# Fitting a helical minibinder to a charged and greasy surface

A site that mixes charged and hydrophobic side chains poses a double problem: a binder must cover the greasy patches without stranding nearby charges away from water or a partner. The target here, a GIY-YIG nuclease family protein from Rhodobacterales, spreads such a mixture over an N-terminal loop and a helix.

Target sequence: MIDKRTARAAYKEAPDRWVIYAARTGGQCWVGATPNLHAAENRLTFQLKMKSCTVPGMQTAHDGNLTVEALEELDATLGPLARQDAVKSLRAAWAERLGATAMTR

The starting binder, with 92 residues and three helices: NPLSASERENQEFLDEILDVLDRKATKRVDAALAEFRRTGDVARAEEALKAELGALVEKMLELAPGVSTREVLENARRQVVAEFRRRARALQ

Co-folded model of the target and the binder:
Amino acid sequence: MIDKRTARAAYKEAPDRWVIYAARTGGQCWVGATPNLHAAENRLTFQLKMKSCTVPGMQTAHDGNLTVEALEELDATLGPLARQDAVKSLRAAWAERLGATAMTR
Amino acid sequence: NPLSASERENQEFLDEILDVLDRKATKRVDAALAEFRRTGDVARAEEALKAELGALVEKMLELAPGVSTREVLENARRQVVAEFRRRARALQ
Repeated sequence: MIDKRTARAAYKEAPDRWVIYAARTGGQCWVGATPNLHAAENRLTFQLKMKSCTVPGMQTAHDGNLTVEALEELDATLGPLARQDAVKSLRAAWAERLGATAMTR
Repeated sequence: NPLSASERENQEFLDEILDVLDRKATKRVDAALAEFRRTGDVARAEEALKAELGALVEKMLELAPGVSTREVLENARRQVVAEFRRRARALQ
């Protein structure tokens, strides 16, 4: 019954600040990338509480706690293509370094 | 104009939140319509629905805090009340 486009009309956006981050729950670690760390943390927290998290393995591992930390901020001067390439390589490198699963987002 | 990456991610998250609200609100609208049928009192059923939706919005804000989230949820709440009114009118 809810028209989502109309409901979202009040939303106001913050500027992008790209970071590579680690999410940890149940003794396991995932590495992702996001333009807004607090929003990503809020979204994962919500998804885990609603039992709707689709990050591979994370819902199963979830122990009631989630920690999210920034690993690296991307250079804000990167163009979109260079940023996309940097995200892919840094996410994979951090996941390998931490023995973590690389997220697709 | 295409969405920025942040705008896309926030839209996806807000849509997830709105999907939860829609499922819970559907149950509340059905209950409010049943109450109206039982009592004949549409105003009382509507006021009870508004109170329940208000509490639901506050609980969802605890799960997904953010300045813009309240206004999005209030827009959705208004749509739910409008739907109740439309369906109640069809029963009269």

All structures and outcomes below are computed predictions, plausible but never checked by measurement. Each step makes substitutions in the baseline, the best binder so far, and is compared with it.

## 1. S6E+Q79E

For binding to the target, S6E+Q79E is predicted to be harmful. In the baseline, Ser6 rests on target Pro35, while binder Gln79 lies against target Ile2 and Asp3 and hydrogen-bonds to the latter's backbone. A carboxylate beside that aspartate may be repelled, but the variant has no reliable pose in which to check.

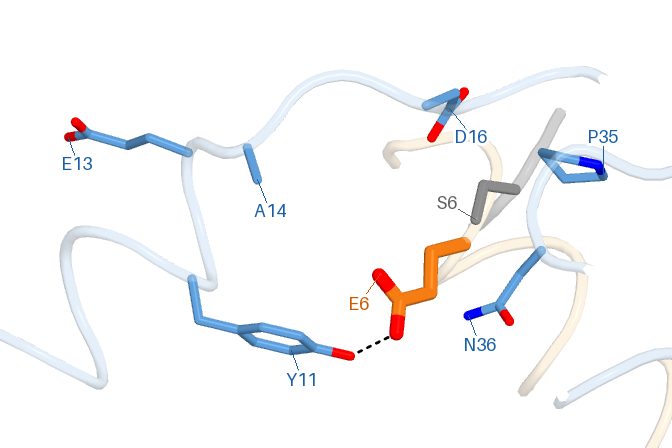
S6E near target Glu13, Asp16 and Pro35, with the old side chain gray, the new one orange and target residues blue. Dashes in these pictures mark polar contacts in a single prediction; only those that persist from model to model count as bonds in the text.

## 2. F13L+E16A+N75D

When F13L+E16A+N75D is introduced, the modelled complex is weaker, and its arrangement becomes uncertain. Binder Phe13 ordinarily nestles among target Asn42, Arg43 and Phe46; binder Glu16 pairs with target Arg43 and hydrogen-bonds to Gln47; binder Asn75 bonds to the backbone of target Ala7. Disturbing any of these could be responsible.

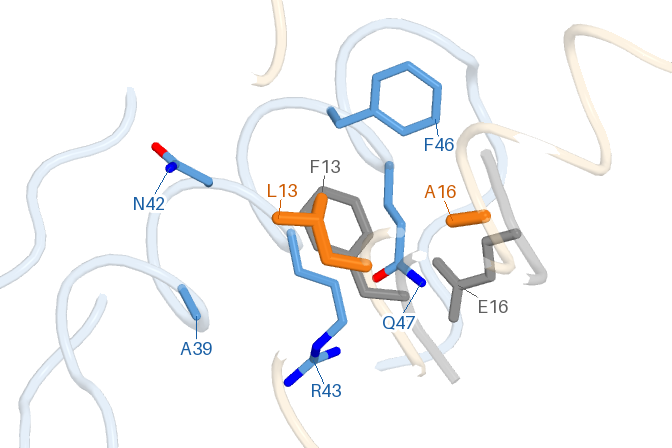
F13L+E16A beside target Asn42, Arg43, Phe46 and Gln47.

## 3. E7K+E12W

Trying E7K+E12W lowers predicted binding. The baseline's Glu7 touches target Glu13, and its Glu12 forms salt bridges with target Arg43 and Arg105. Tryptophan cannot replace that charge pairing, a plausible cause, although the variant cannot be placed with confidence.

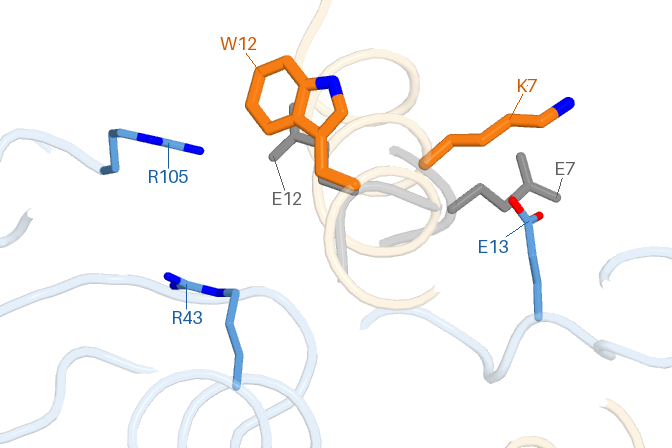
E7K+E12W with target Glu13, Arg43 and Arg105.

## 4. E16N+V29N

With E16N+V29N, the binder's computed affinity falls, and no dependable pose emerges. Asparagine lacks the charge that binder Glu16 offers target Arg43, and it puts a polar amide where binder Val29 meets the greasy target Met1. Either mismatch may contribute.

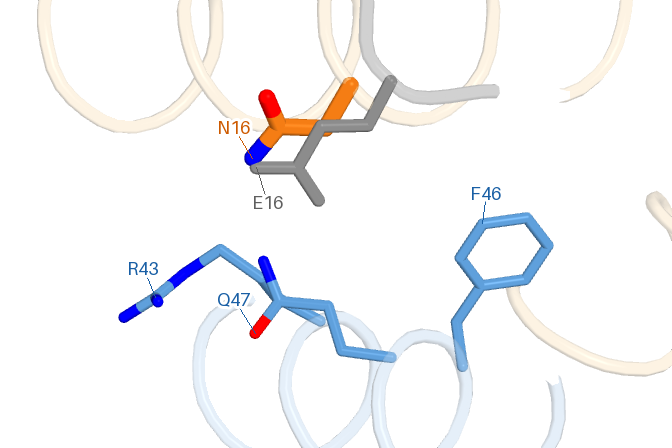
E16N beside target Arg43, Phe46 and Gln47.

## 5. S6L+F13Y+V72W

As for S6L+F13Y+V72W, the binder is predicted to end up binding much worse. Each side chain grows at an existing contact: binder Ser6 at target Pro35, binder Phe13 by target Phe46, and binder Val72 among target Ala7, Arg8 and Tyr11. Crowding is a reasonable guess, but the new geometry is unresolved.

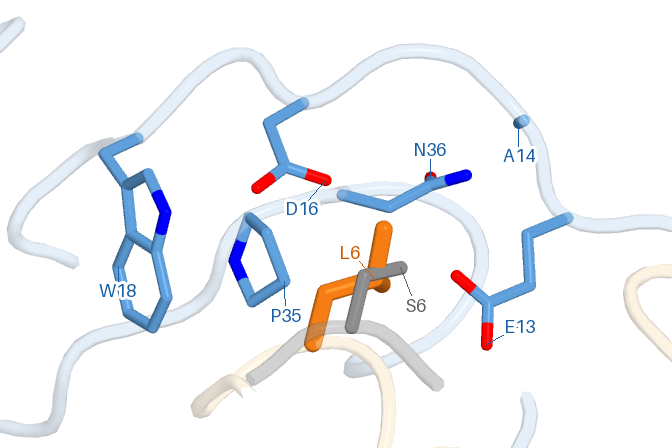
S6L near target Asp16, Trp18 and Pro35.

## 6. F13E+D22K

There is reason to expect that F13E+D22K weakens binding. Binder Phe13 trades its ring against target Phe46 for a charge that is costly to bury. Binder Asp22, hydrogen-bonded to the backbone of target Met1, changes from acceptor to donor. Both look unsuitable, though no trustworthy pose confirms it.

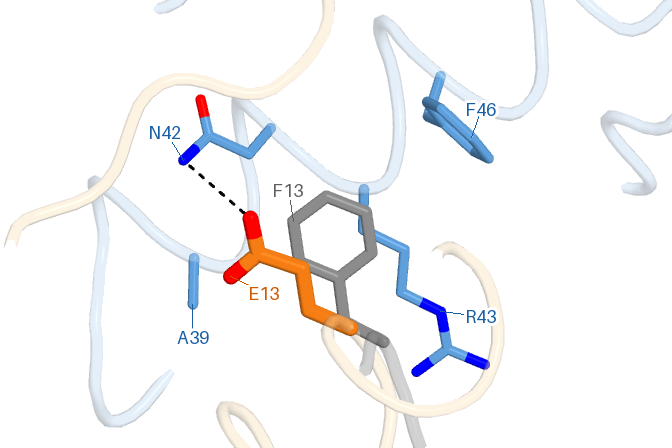
F13E among target Ala39, Asn42, Arg43 and Phe46.

## 7. P65K+S68V+A76G

For predicted binding, P65K+S68V+A76G is highly beneficial, and all three substitutions enter the baseline. Local contacts do not explain why. Binder Pro65 only grazes target Asn42 and binder Ser68 engages target Tyr11 and Lys12, yet neither replacement holds a steady contact. Binder Gly76 also touches target Ile2 less than alanine does.

The gains lie elsewhere. The backbone of binder Ala5 hydrogen-bonds to target Asp16, and binder Lys24 and Lys59 settle against target Met50, while some packing on target Pro35, Arg8 and Tyr11 disappears. Changing the loop and helix 3 may let the whole binder reseat itself.

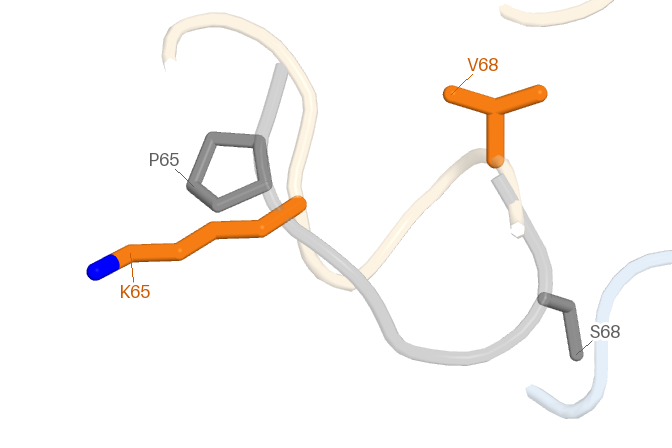
P65K+S68V, with the old binder laid onto the new pose and no target residue near enough to draw.

## 8. E9Y+L63I+Q79L

When E9Y+L63I+Q79L is introduced, the predicted complex is much weaker. Binder Tyr9 adds packing on target Ala39, Ala40 and Arg43 but forfeits glutamate's salt bridge to target Arg105. Binder Ile63 loses target Met50, and binder Leu79 cannot keep glutamine's hydrogen bond to the target Asp3 backbone. The extra packing apparently fails to repay these losses.

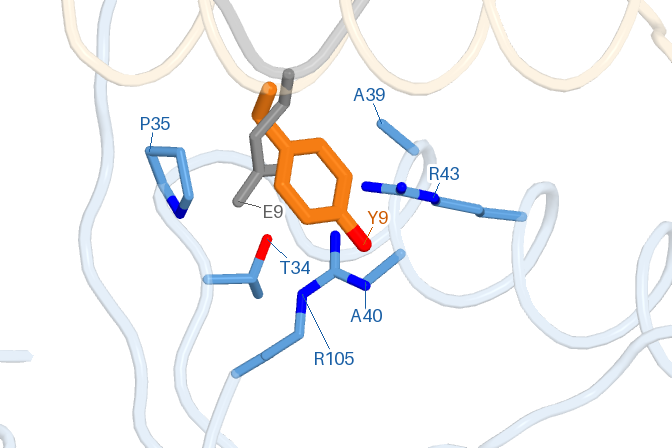
E9Y with target Pro35, Ala39, Ala40, Arg43 and Arg105.

## 9. L56W+L63I+Q79L

Trying L56W+L63I+Q79L makes modelled binding drop sharply. Binder Leu56 brushes target Met50, whereas tryptophan finds no lasting partner. Binder Ile63 again misses that methionine, and Leu79 loses the bond to target Asp3. Recurrence casts suspicion on L63I+Q79L without separating the two.

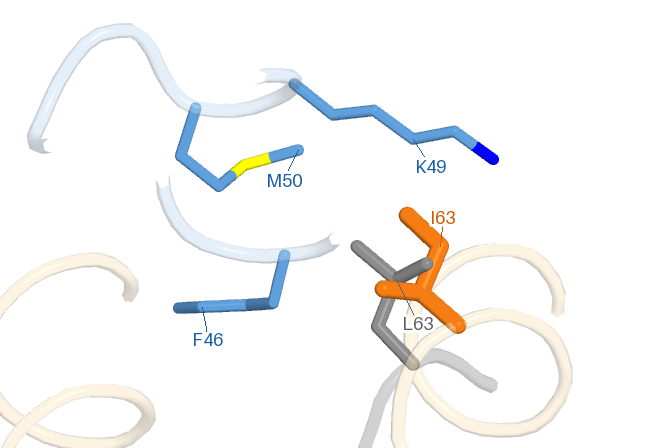
L63I beside target Phe46, Lys49 and Met50.

## 10. E7D+L63F

With E7D+L63F, predicted affinity falls. Binder position 7 makes only glancing contact before and after. Binder Phe63 retains target Phe46 and Lys49 but, like isoleucine, loses Met50, suggesting that shape matters here as well as hydrophobicity.

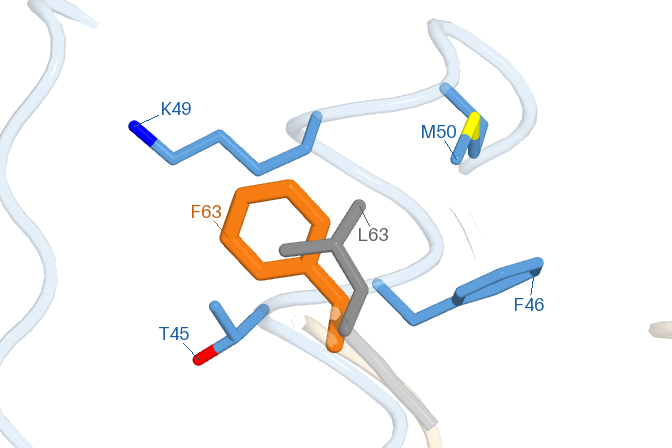
L63F near target Thr45, Phe46, Lys49 and Met50.

## 11. E7N+L63F+V80Y

As for E7N+L63F+V80Y, the binder ends up binding worse in the model. Its Asn7 merely skims target Tyr11, and its Phe63 exchanges target Met50 for Thr45. Binder Val80 covers target Met1 and Ile2, whereas tyrosine meets only Met1, perhaps because the ring fits this spot poorly.

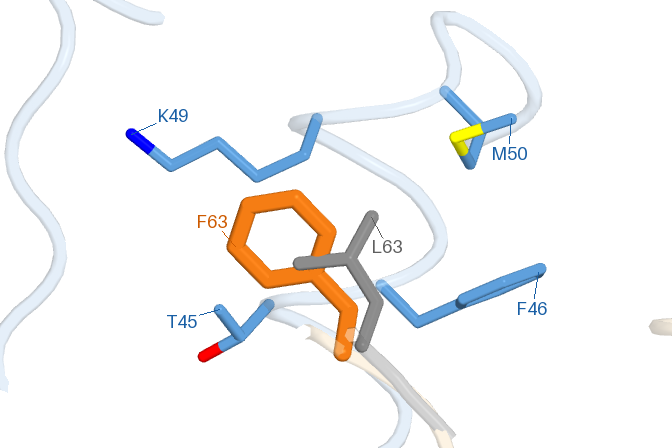
L63F with target Thr45, Phe46, Lys49 and Met50.

## 12. A5K+E9W+K59W

There is reason to expect that A5K+E9W+K59W makes binding much weaker. Binder Ala5 sits against target Trp18 and Pro35, with a backbone bond to target Asp16; lysine keeps only a faint touch on Trp18. Binder Trp9 gains packing but loses the bridge to target Arg105, while binder Trp59 stays on target Met50. The added bulk may dislodge the start of helix 1.

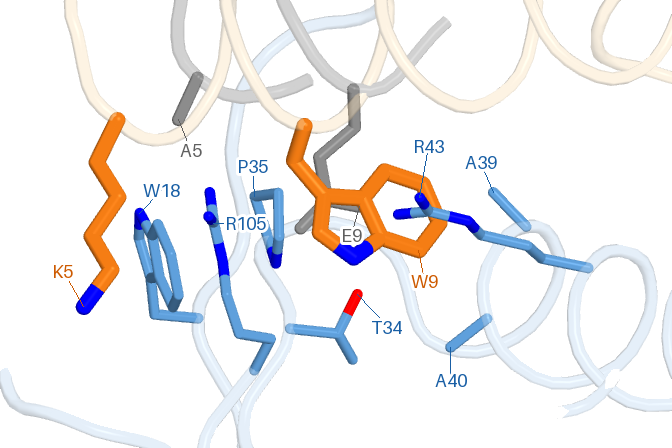
A5K+E9W near target Trp18, Pro35, Arg43 and Arg105.

## 13. E12Q+D19Y

For binding, E12Q+D19Y is predicted to be very harmful. Binder Gln12 offers a hydrogen bond to target Arg43 in place of salt bridges to Arg43 and Arg105. Binder Tyr19 abandons aspartate's pairing with target Lys4. Both substitutions remove an acid facing a base, so lost electrostatic attraction is the likely cause.

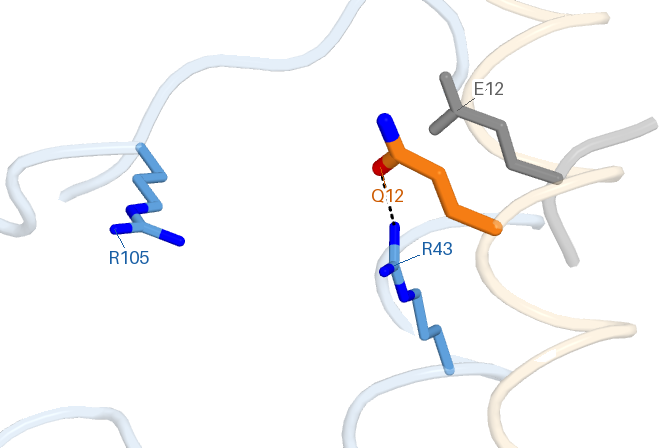
E12Q beside target Arg43 and Arg105.

## 14. Q11E+K59E

When Q11E+K59E is introduced, the computed complex is tighter, and both substitutions join the baseline. Binder Gln11 has no steady partner, but glutamate lies against target Tyr11 and hydrogen-bonds to it. Binder Glu59 keeps lysine's contact with target Met50, although binder Leu63 loses its own. Binder Asp15 gains a salt bridge to target Lys4. Extra negative charge may suit this largely basic site, but neither substitution can be credited alone.

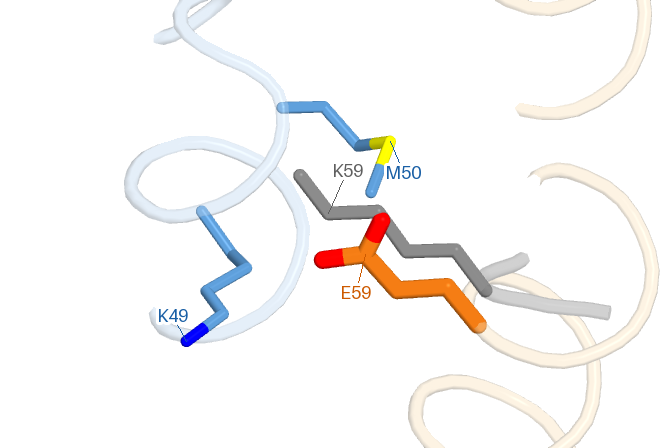
K59E beside target Lys49 and Met50.

## 15. E12A+E16D

Trying E12A+E16D lowers binding, according to the model. Binder Ala12 cannot form a salt bridge with target Arg43. Binder Asp16 preserves the polar bonds to target Arg43 and Gln47 but, being shorter, no longer packs against Gln47. The missing charge seems the likelier cost.

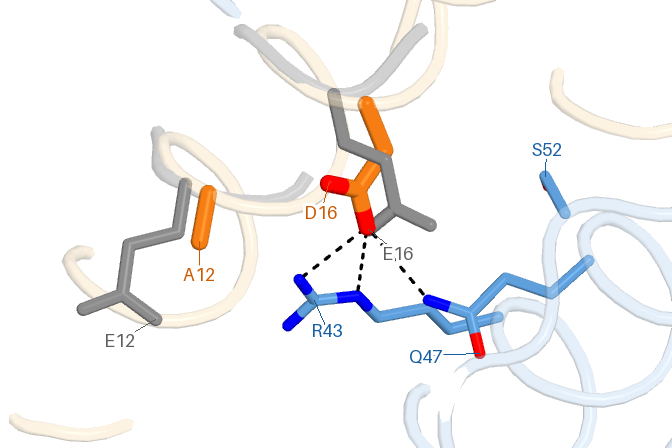
E12A+E16D with target Arg43, Gln47 and Ser52.

## 16. E7R+E12A+D22E

With E7R+E12A+D22E, expected affinity falls steeply, and the binder has no reliable placement. Its Glu7, which grazes target Tyr11, reverses charge; its Glu12 loses the acid facing target Arg43; and its Asp22 lengthens where it grips target Met1 and Ile2. Charge and fit could both suffer.

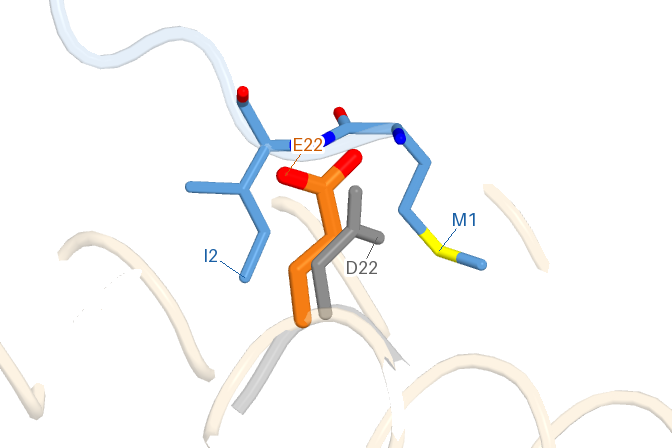
D22E by target Met1 and Ile2, with the variant laid onto the baseline's pose.

## 17. E7R+E16D+E71K

As for E7R+E16D+E71K, the binder is expected to bind worse. Its Arg7 now leans on target Tyr11, its Asp16 keeps the polar bonds but not the packing on target Gln47, and its position 71 remains without a steady partner. Despite gains elsewhere, binder Asp15 loses its bridge to target Lys4. The charge reversals may reduce overall attraction.

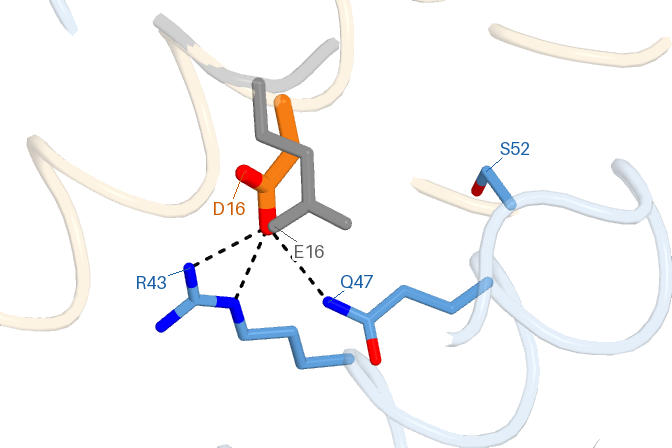
E16D near target Arg43, Gln47 and Ser52.

## 18. E7R+D22E

There is reason to expect that E7R+D22E weakens binding greatly. The pose is uncertain even with binder Glu12 intact. Glutamate's extra methylene may spoil binder Asp22's bond to the target Met1 backbone, but that cannot be separated from placing arginine near target Tyr11.

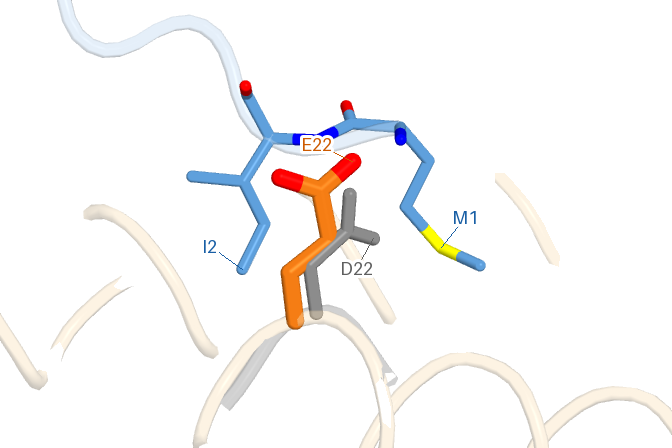
D22E with target Met1 and Ile2, the variant superimposed on the baseline's pose.

## 19. E7R+E12A

For predicted binding, E7R+E12A is very harmful, leaving no credible pose. Binder Glu7, near target Tyr11, turns positive, while binder Glu12 gives up the charge that pairs with target Arg43. Each substitution allows a defined pose in other company (steps 15 and 17), so their costs may compound here.

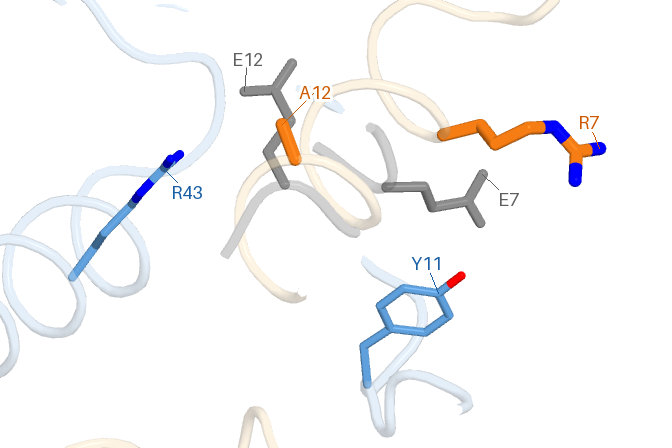
E7R+E12A near target Tyr11 and Arg43, with the variant laid onto the baseline's pose.

## What this target wants from a binder

The best design overall comes from step 14 and carries Q11E+K59E+P65K+S68V+A76G. It is predicted to bind far better than the start, with a confidently modelled interface.

Final sequence: NPLSASERENEEFLDEILDVLDRKATKRVDAALAEFRRTGDVARAEEALKAELGALVEEMLELAKGVVTREVLENGRRQVVAEFRRRARALQ

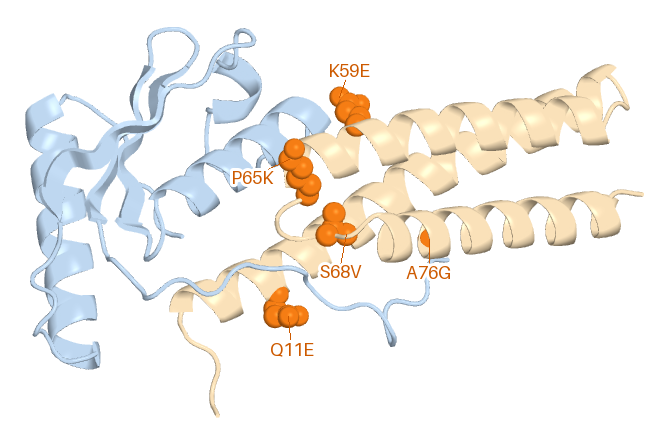
The whole final complex, target pale blue and binder pale orange, with side chains that differ from the start as orange spheres.

The predictions favor an acidic helix 1 on the binder. Its Glu12 and Glu16 pair with target Arg43, its Asp15 and Asp19 with target Lys4, and its Glu11 and Asp22 hydrogen-bond to target Tyr11 and the Met1 backbone, respectively.

They also favor close-fitting hydrophobic side chains. Binder Phe13, Ile17, Val20, Met60 and Leu63 cover the patch around target Phe46 and Met50. Binder Leu21, Val29 and Val80 cover target Met1 and Ile2, with the amide of binder Gln79 holding the target Asp3 backbone. Small binder Ala5 fits against target Trp18 and Pro35. Binder Lys65, Val68 and Gly76 are favored as a set, probably through indirect effects.

The predictions argue against removing or reversing the acids of helix 1, and against assuming that a larger ring or a near-identical side chain will fit as well. Because every step combines substitutions, these patterns are better supported than a verdict on any single residue.